# Exploring substitutions in a minibinder against a RelE/ParE family toxin

The target is a type II toxin-antitoxin system RelE/ParE family toxin from Gammaproteobacteria.

Target sequence: MQSNPVRVSFFRLDSGREPVREWLKSLRKEQRKAIGEDIKTLQFGWPVGMPLVRKLADDLCELRSDIPNGIARTFVTILDDQIVLLHGFVKKTMKIPPKELAVAKRRLARLRS

Starting minibinder: EETEEEIYRIRRILKRNFLKAMGPRFNEYTRELWRDVFGEDDDDDEYSKYTFEEAKKMARKSKDKLTQKLLKWKEKQYKKANQ

In silico complex, binder last:
Amino acid sequence: MQSNPVRVSFFRLDSGREPVREWLKSLRKEQRKAIGEDIKTLQFGWPVGMPLVRKLADDLCELRSDIPNGIARTFVTILDDQIVLLHGFVKKTMKIPPKELAVAKRRLARLRS
Amino acid sequence: EETEEEIYRIRRILKRNFLKAMGPRFNEYTRELWRDVFGEDDDDDEYSKYTFEEAKKMARKSKDKLTQKLLKWKEKQYKKANQ
């Protein structure tokens, strides 16, 4: 039986702002499209592993995007059968900066509370 | 010999045309989200003028190992969706 694409949602702050939505809109159009295509791809095959998605913890994964002139990472979780986009950044170094991971973990904890 | 730019182009063509082939399965909410954040999909752009079969053929010719893994995964998802 074919399954419907998994739904995607943005993590929302108490203020109503959605930081990942704002981040995506701040990128150049072709970078935004490349990341969006990867998010869309996840909807057809969740759960997804390497090379597209790396599992970081039980409920935390990173989407690994090649973008024009760079690399992006988008932290995601699954909640109530939806992919929730927690945090995204353009990667400047080989390793995820601790602050970016910390943001994603805080948002995940908030989402679960 | 494949340049990094040609490898990126092949992956983009593969990805765009996979998504186009899978597209009828998106619901209206998902399509609105895509339009709002990512803009309309434009069939006129350089990457989306191929069929999925053409895109797969291009990807099969690539010697890039990551491209081959992405191709296999997309073929699997496409097959599952059409069973």

All structures and binding effects described here are computed by a prediction model, not measured in a laboratory.

## D36W

What happens when tryptophan replaces Asp36 in the binder's second helix? The variant is predicted to bind far worse than the starting design, our initial baseline. Asp36 forms salt bridges with the target's Arg21 and Lys25, which a bulky, neutral ring cannot reproduce. That loss may explain the result, though the variant cannot be placed reliably on the target.

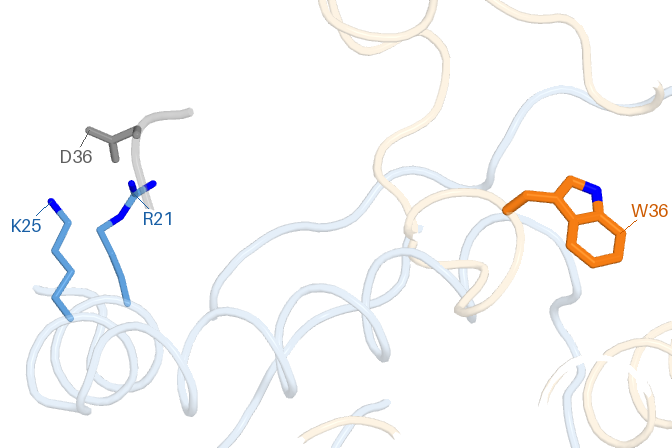
D36W overlaid on the baseline pose, with the old side chain in gray, the new one in orange and target residues Arg21 and Lys25 in blue. The close-ups each come from a single predicted structure, whose polar contacts are dashed; the text follows the consensus of the predictions, so the two can differ.

## W73Y

Can tyrosine stand in for Trp73 in the binder's fourth helix? W73Y underperforms in silico. Tryptophan lies against the target's Thr41, Gly45 and Val48, whereas tyrosine keeps only Val48. The smaller ring probably covers this patch less well, and new hydrogen bonds from binder residues Lys74 and Gln77 do not appear to compensate.

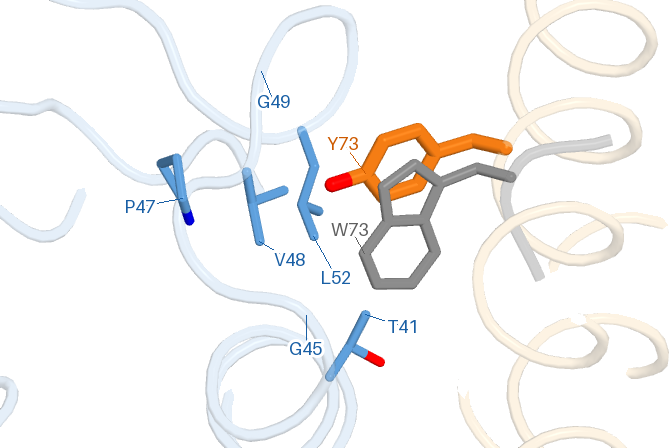
W73Y among target residues including Thr41, Gly45 and Val48.

## L19I

How does isoleucine compare with Leu19 in the binder's first helix? The modelled interface deteriorates. Either side chain meets the target's Glu37 and Lys40, but isoleucine loses the contact with Phe44. Since it is the same size as leucine and branches closer to the backbone, shape seems to matter here.

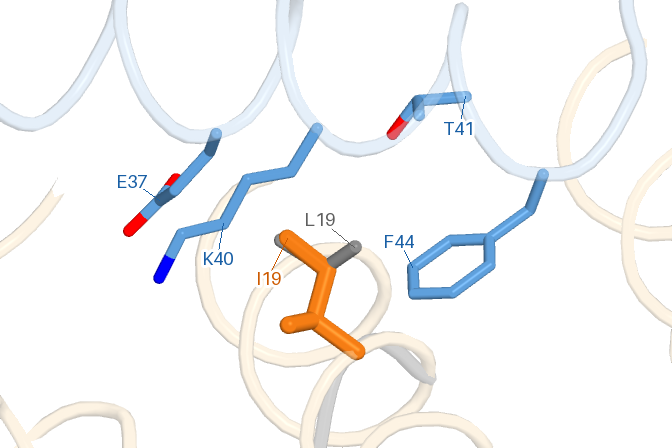
L19I beside target residues Glu37, Lys40, Thr41 and Phe44.

## Q77E

What if the binder's Gln77, in the fourth helix, becomes glutamate? This is predicted to weaken binding. The substitution adds a negative charge with little change in shape. Both residues only graze the target's Phe44 and Gly45, so the contacts leave the result unexplained.

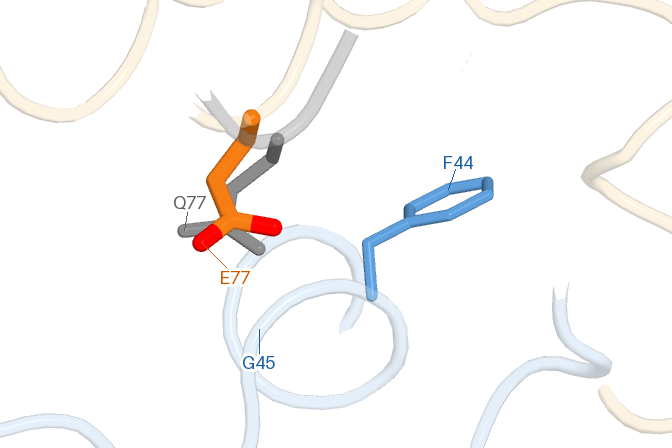
Q77E near target residues Phe44 and Gly45.

## K15Y

How does the binder fare with tyrosine in place of Lys15 in its first helix? K15Y is predicted to be severely damaging. Lysine pairs with the target's acidic Glu37 and Asp38 and hydrogen-bonds to the backbone of Ala34. No dependable pose emerges for the variant, but losing a positive charge beside these acids is a plausible cause.

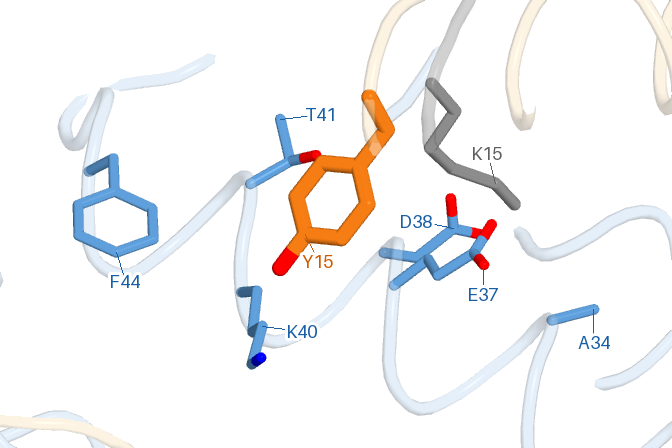
K15Y with target residues including Ala34, Glu37 and Asp38.

## K80I

What does isoleucine do in place of Lys80, near the binder's C-terminus? The variant is predicted to bind worse. Lysine merely brushes the target's Gln2, and isoleucine finds no lasting partner. So small a change in contacts offers no clear explanation.

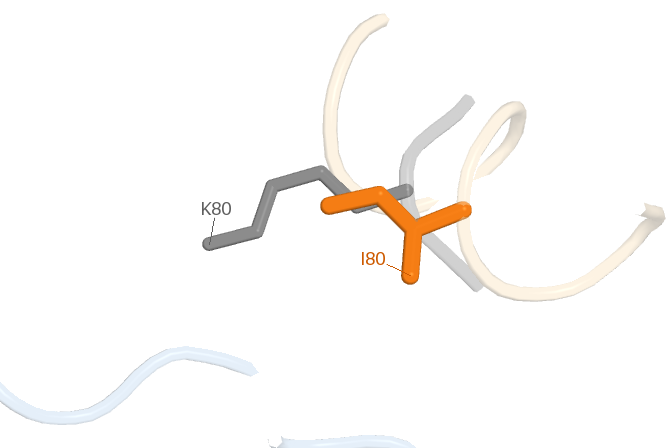
K80I, with no target residue close enough to be drawn.

## K15L

What about leucine for the binder's Lys15? K15L underperforms badly in silico, and its position on the target is uncertain. Like tyrosine, leucine cannot form salt bridges with the target's Glu37 and Asp38. Similar results from such differently shaped neutral residues point to a need for the charge.

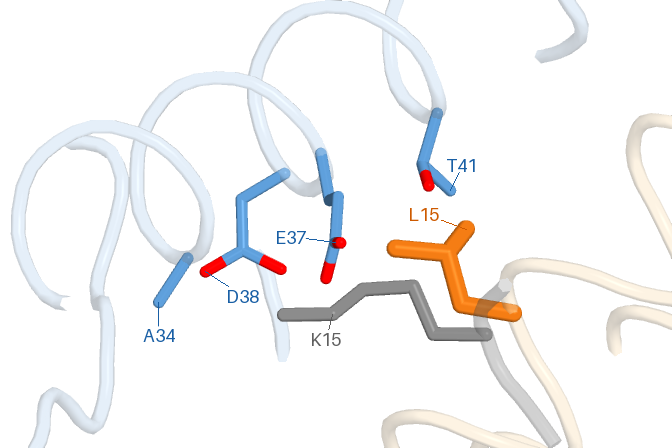
K15L overlaid on the baseline pose, near target residues Ala34, Glu37, Asp38 and Thr41.

## D36L

Does leucine suit the site of the binder's Asp36? It is predicted to weaken binding, though less than tryptophan does. Leucine rests against the target's Arg21, Leu24 and Lys25, but aspartate's salt bridges disappear and neighbouring contacts shift. Even with a new bridge from binder Glu32 to target Arg21, this basic patch appears to prefer an acid at position 36.

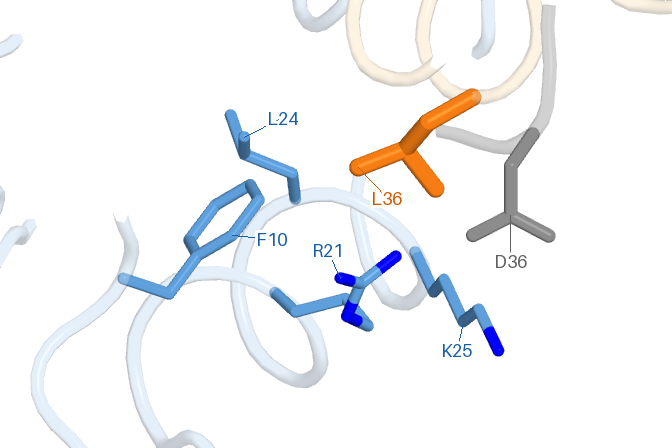
D36L beside target residues Phe10, Arg21, Leu24 and Lys25.

## T30L

What follows from changing Thr30, in the binder's second helix, to leucine? The substitution is predicted to be tolerated, with no clear gain, so it is not kept. Threonine skims the target's Gln43, and leucine adds only glancing contact with Pro5 and Arg7. Neither seems engaged enough to make much difference.

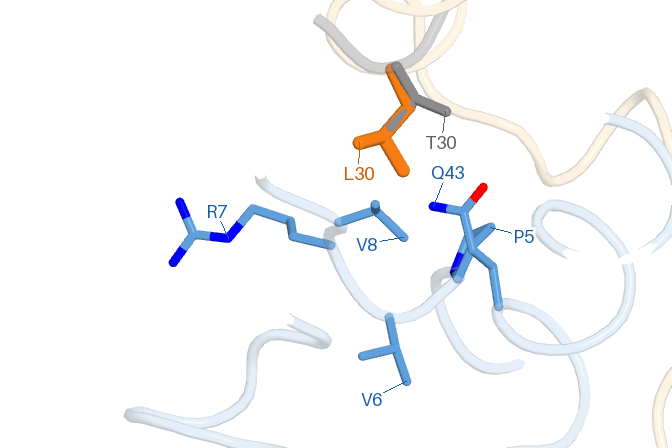
T30L near target residues including Pro5, Arg7 and Gln43.

## F18V

How does valine fare in place of Phe18 in the binder's first helix? The modelled interface deteriorates. A faint contact with target Thr41 disappears, and binder Lys15 loses its links to target Ala34 and Glu37. The large ring may help position its neighbours, although its own contact explains little.

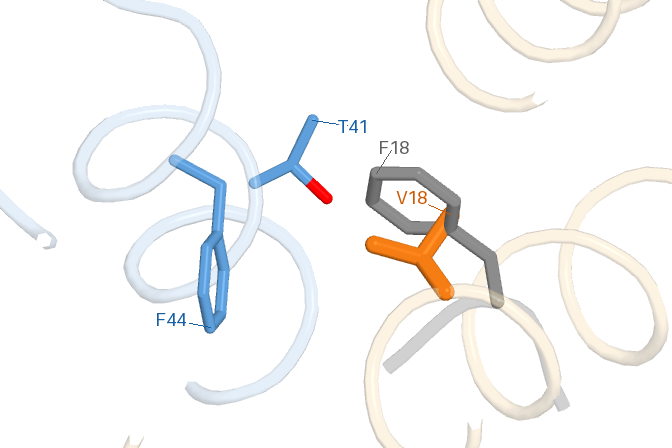
F18V with target residues Thr41 and Phe44.

## K74F

What happens when phenylalanine replaces Lys74 in the binder's fourth helix? K74F outperforms the starting design in silico and becomes the baseline. Lysine has no persistent contact with the target, while phenylalanine settles against its Thr41. Covering the threonine's methyl group with a nonpolar ring plausibly supplies the gain. It comes despite losses elsewhere, including the hydrogen bond from binder Lys15 to target Ala34, which therefore looks dispensable.

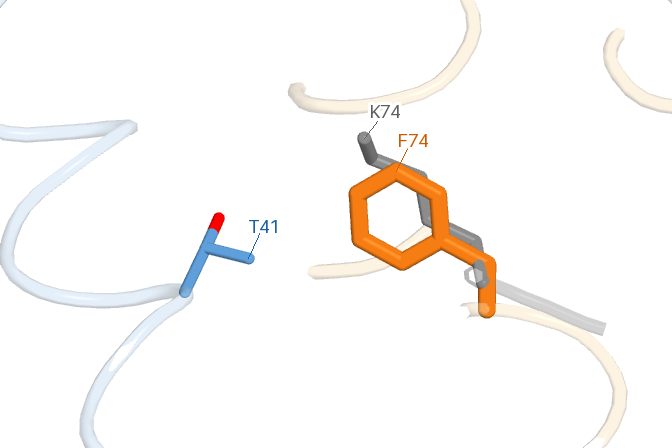
K74F beside target residue Thr41.

## L70H

With Phe74 in place, can histidine substitute for the binder's Leu70, one helical turn away? L70H is predicted to bind worse. Leucine sits against Pro51 and Leu52 in a target loop, and histidine retains only Pro51. Its polar ring is probably a poorer match for this hydrophobic surface.

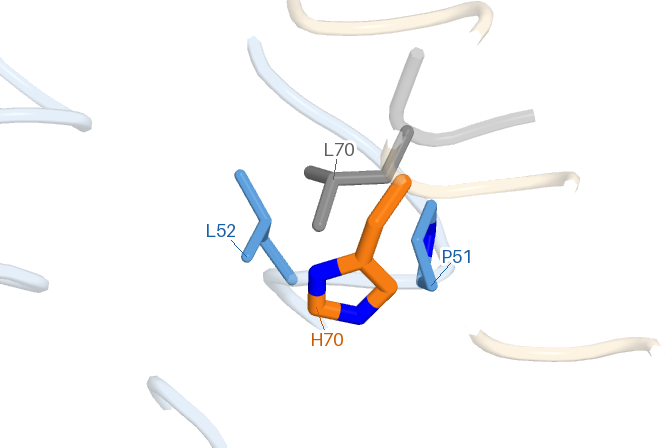
L70H with target residues Pro51 and Leu52.

## Y8E

What is the effect of turning Tyr8, in the binder's first helix, into glutamate? The change is predicted to be damaging. Tyrosine lies along the target's Asp66 and Ile67. Glutamate gives up that packing and brings a negative charge close to Asp66, where repulsion is likely. Binder Arg12 also loses its salt bridge to target Glu37.

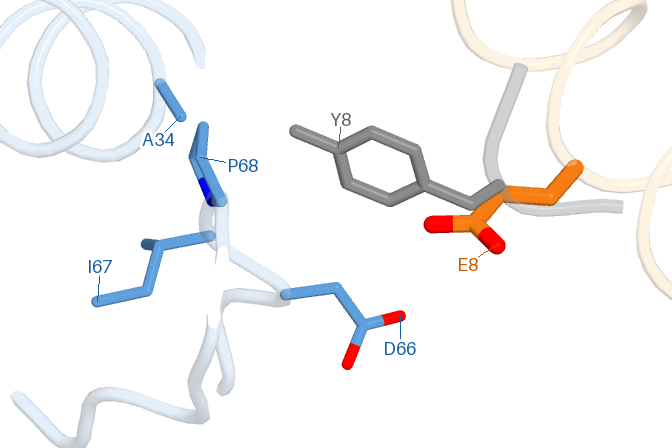
Y8E near target residues Ala34, Asp66, Ile67 and Pro68.

## L66G

What if Leu66, in the binder's fourth helix, is reduced to glycine? Predicted binding is essentially unchanged, and the baseline keeps leucine. Close contact with target Pro51 fades to a light touch. Binder residues Lys69 and Leu70 also meet that proline, which may explain why this side chain can be spared.

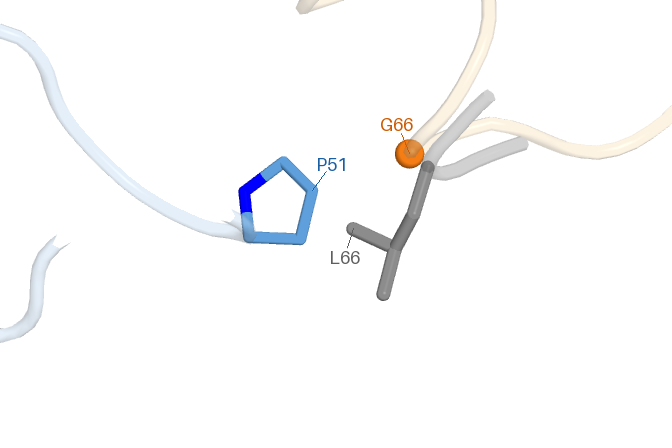
L66G beside target residue Pro51.

## R31K

Does exchanging Arg31 for lysine in the binder's second helix make a difference? R31K is predicted to be advantageous and joins K74F in the baseline. The positive charge is preserved, and neither residue stays in contact with the target. Nearby, binder Trp34 trades target Gly36 for Val8, but the same trade accompanies T30L without benefit, so the contacts do not explain the gain.

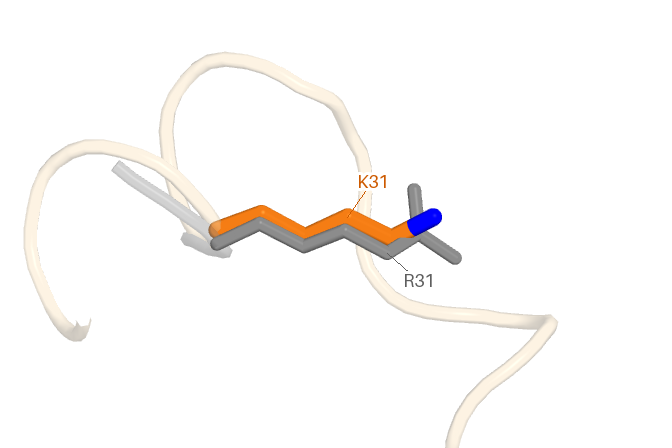
R31K, with no target residue near enough to show.

## M22N

How does asparagine compare with Met22 in the binder's first helix? The variant underperforms in silico, so methionine stays. Both touch the target's Phe44, but a short polar amide is probably a poorer partner for that ring than a flexible, nonpolar chain. Binder residues Leu66 and Leu70 also lose contact with target Leu52.

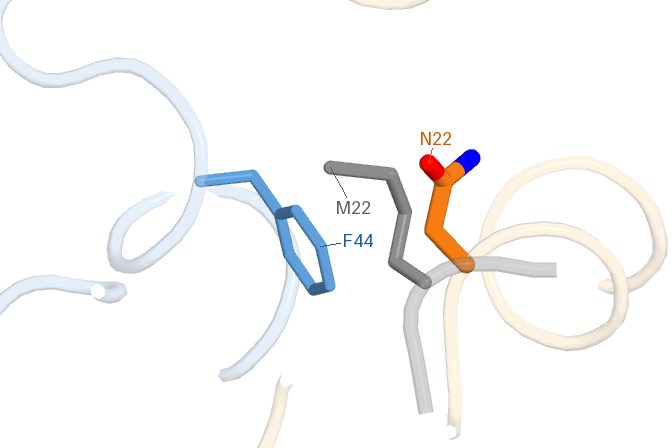
M22N next to target residue Phe44.

## The final design: K74F+R31K

The best design overall carries K74F+R31K. It has a confidently modelled interface and is predicted to bind far better than the starting design.

Final sequence: EETEEEIYRIRRILKRNFLKAMGPRFNEYTKELWRDVFGEDDDDDEYSKYTFEEAKKMARKSKDKLTQKLLKWFEKQYKKANQ

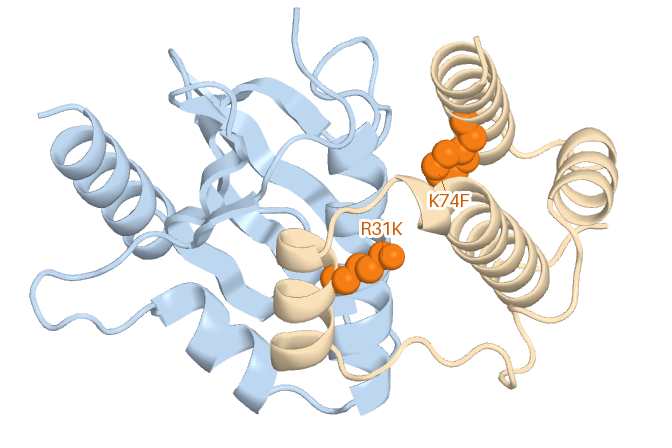
The whole final complex, with the target in pale blue, the binder in pale orange and the K74F+R31K side chains as orange spheres.

## What this target wants from a binder

The predictions favor complementary charges most strongly: lysine at binder position 15, facing target Asp38, and aspartate at 36, facing target Arg21 and Lys25. Every neutral replacement tried at these sites is predicted to weaken binding, as is an acid at position 8, where tyrosine better suits the surface around target Asp66.

They also favor well-fitted nonpolar side chains. The binder's Leu19 and Met22 cover target Phe44, its Trp73 and Phe74 cover target Thr41, and its Leu70 meets target Pro51 and Leu52. The modelling argues against polar residues at 22 and 70, smaller ones at 18 and 73, and branching near the backbone at 19. Binder residues Phe26, Leu33, Trp34, Val37 and Phe38 provide further hydrophobic contact, though no trial tests them.

Binder positions 30 and 66 appear more forgiving. Sparse contact does not guarantee freedom, however: the predictions prefer lysine to arginine at 31, glutamine to glutamate at 77, and lysine to isoleucine at 80.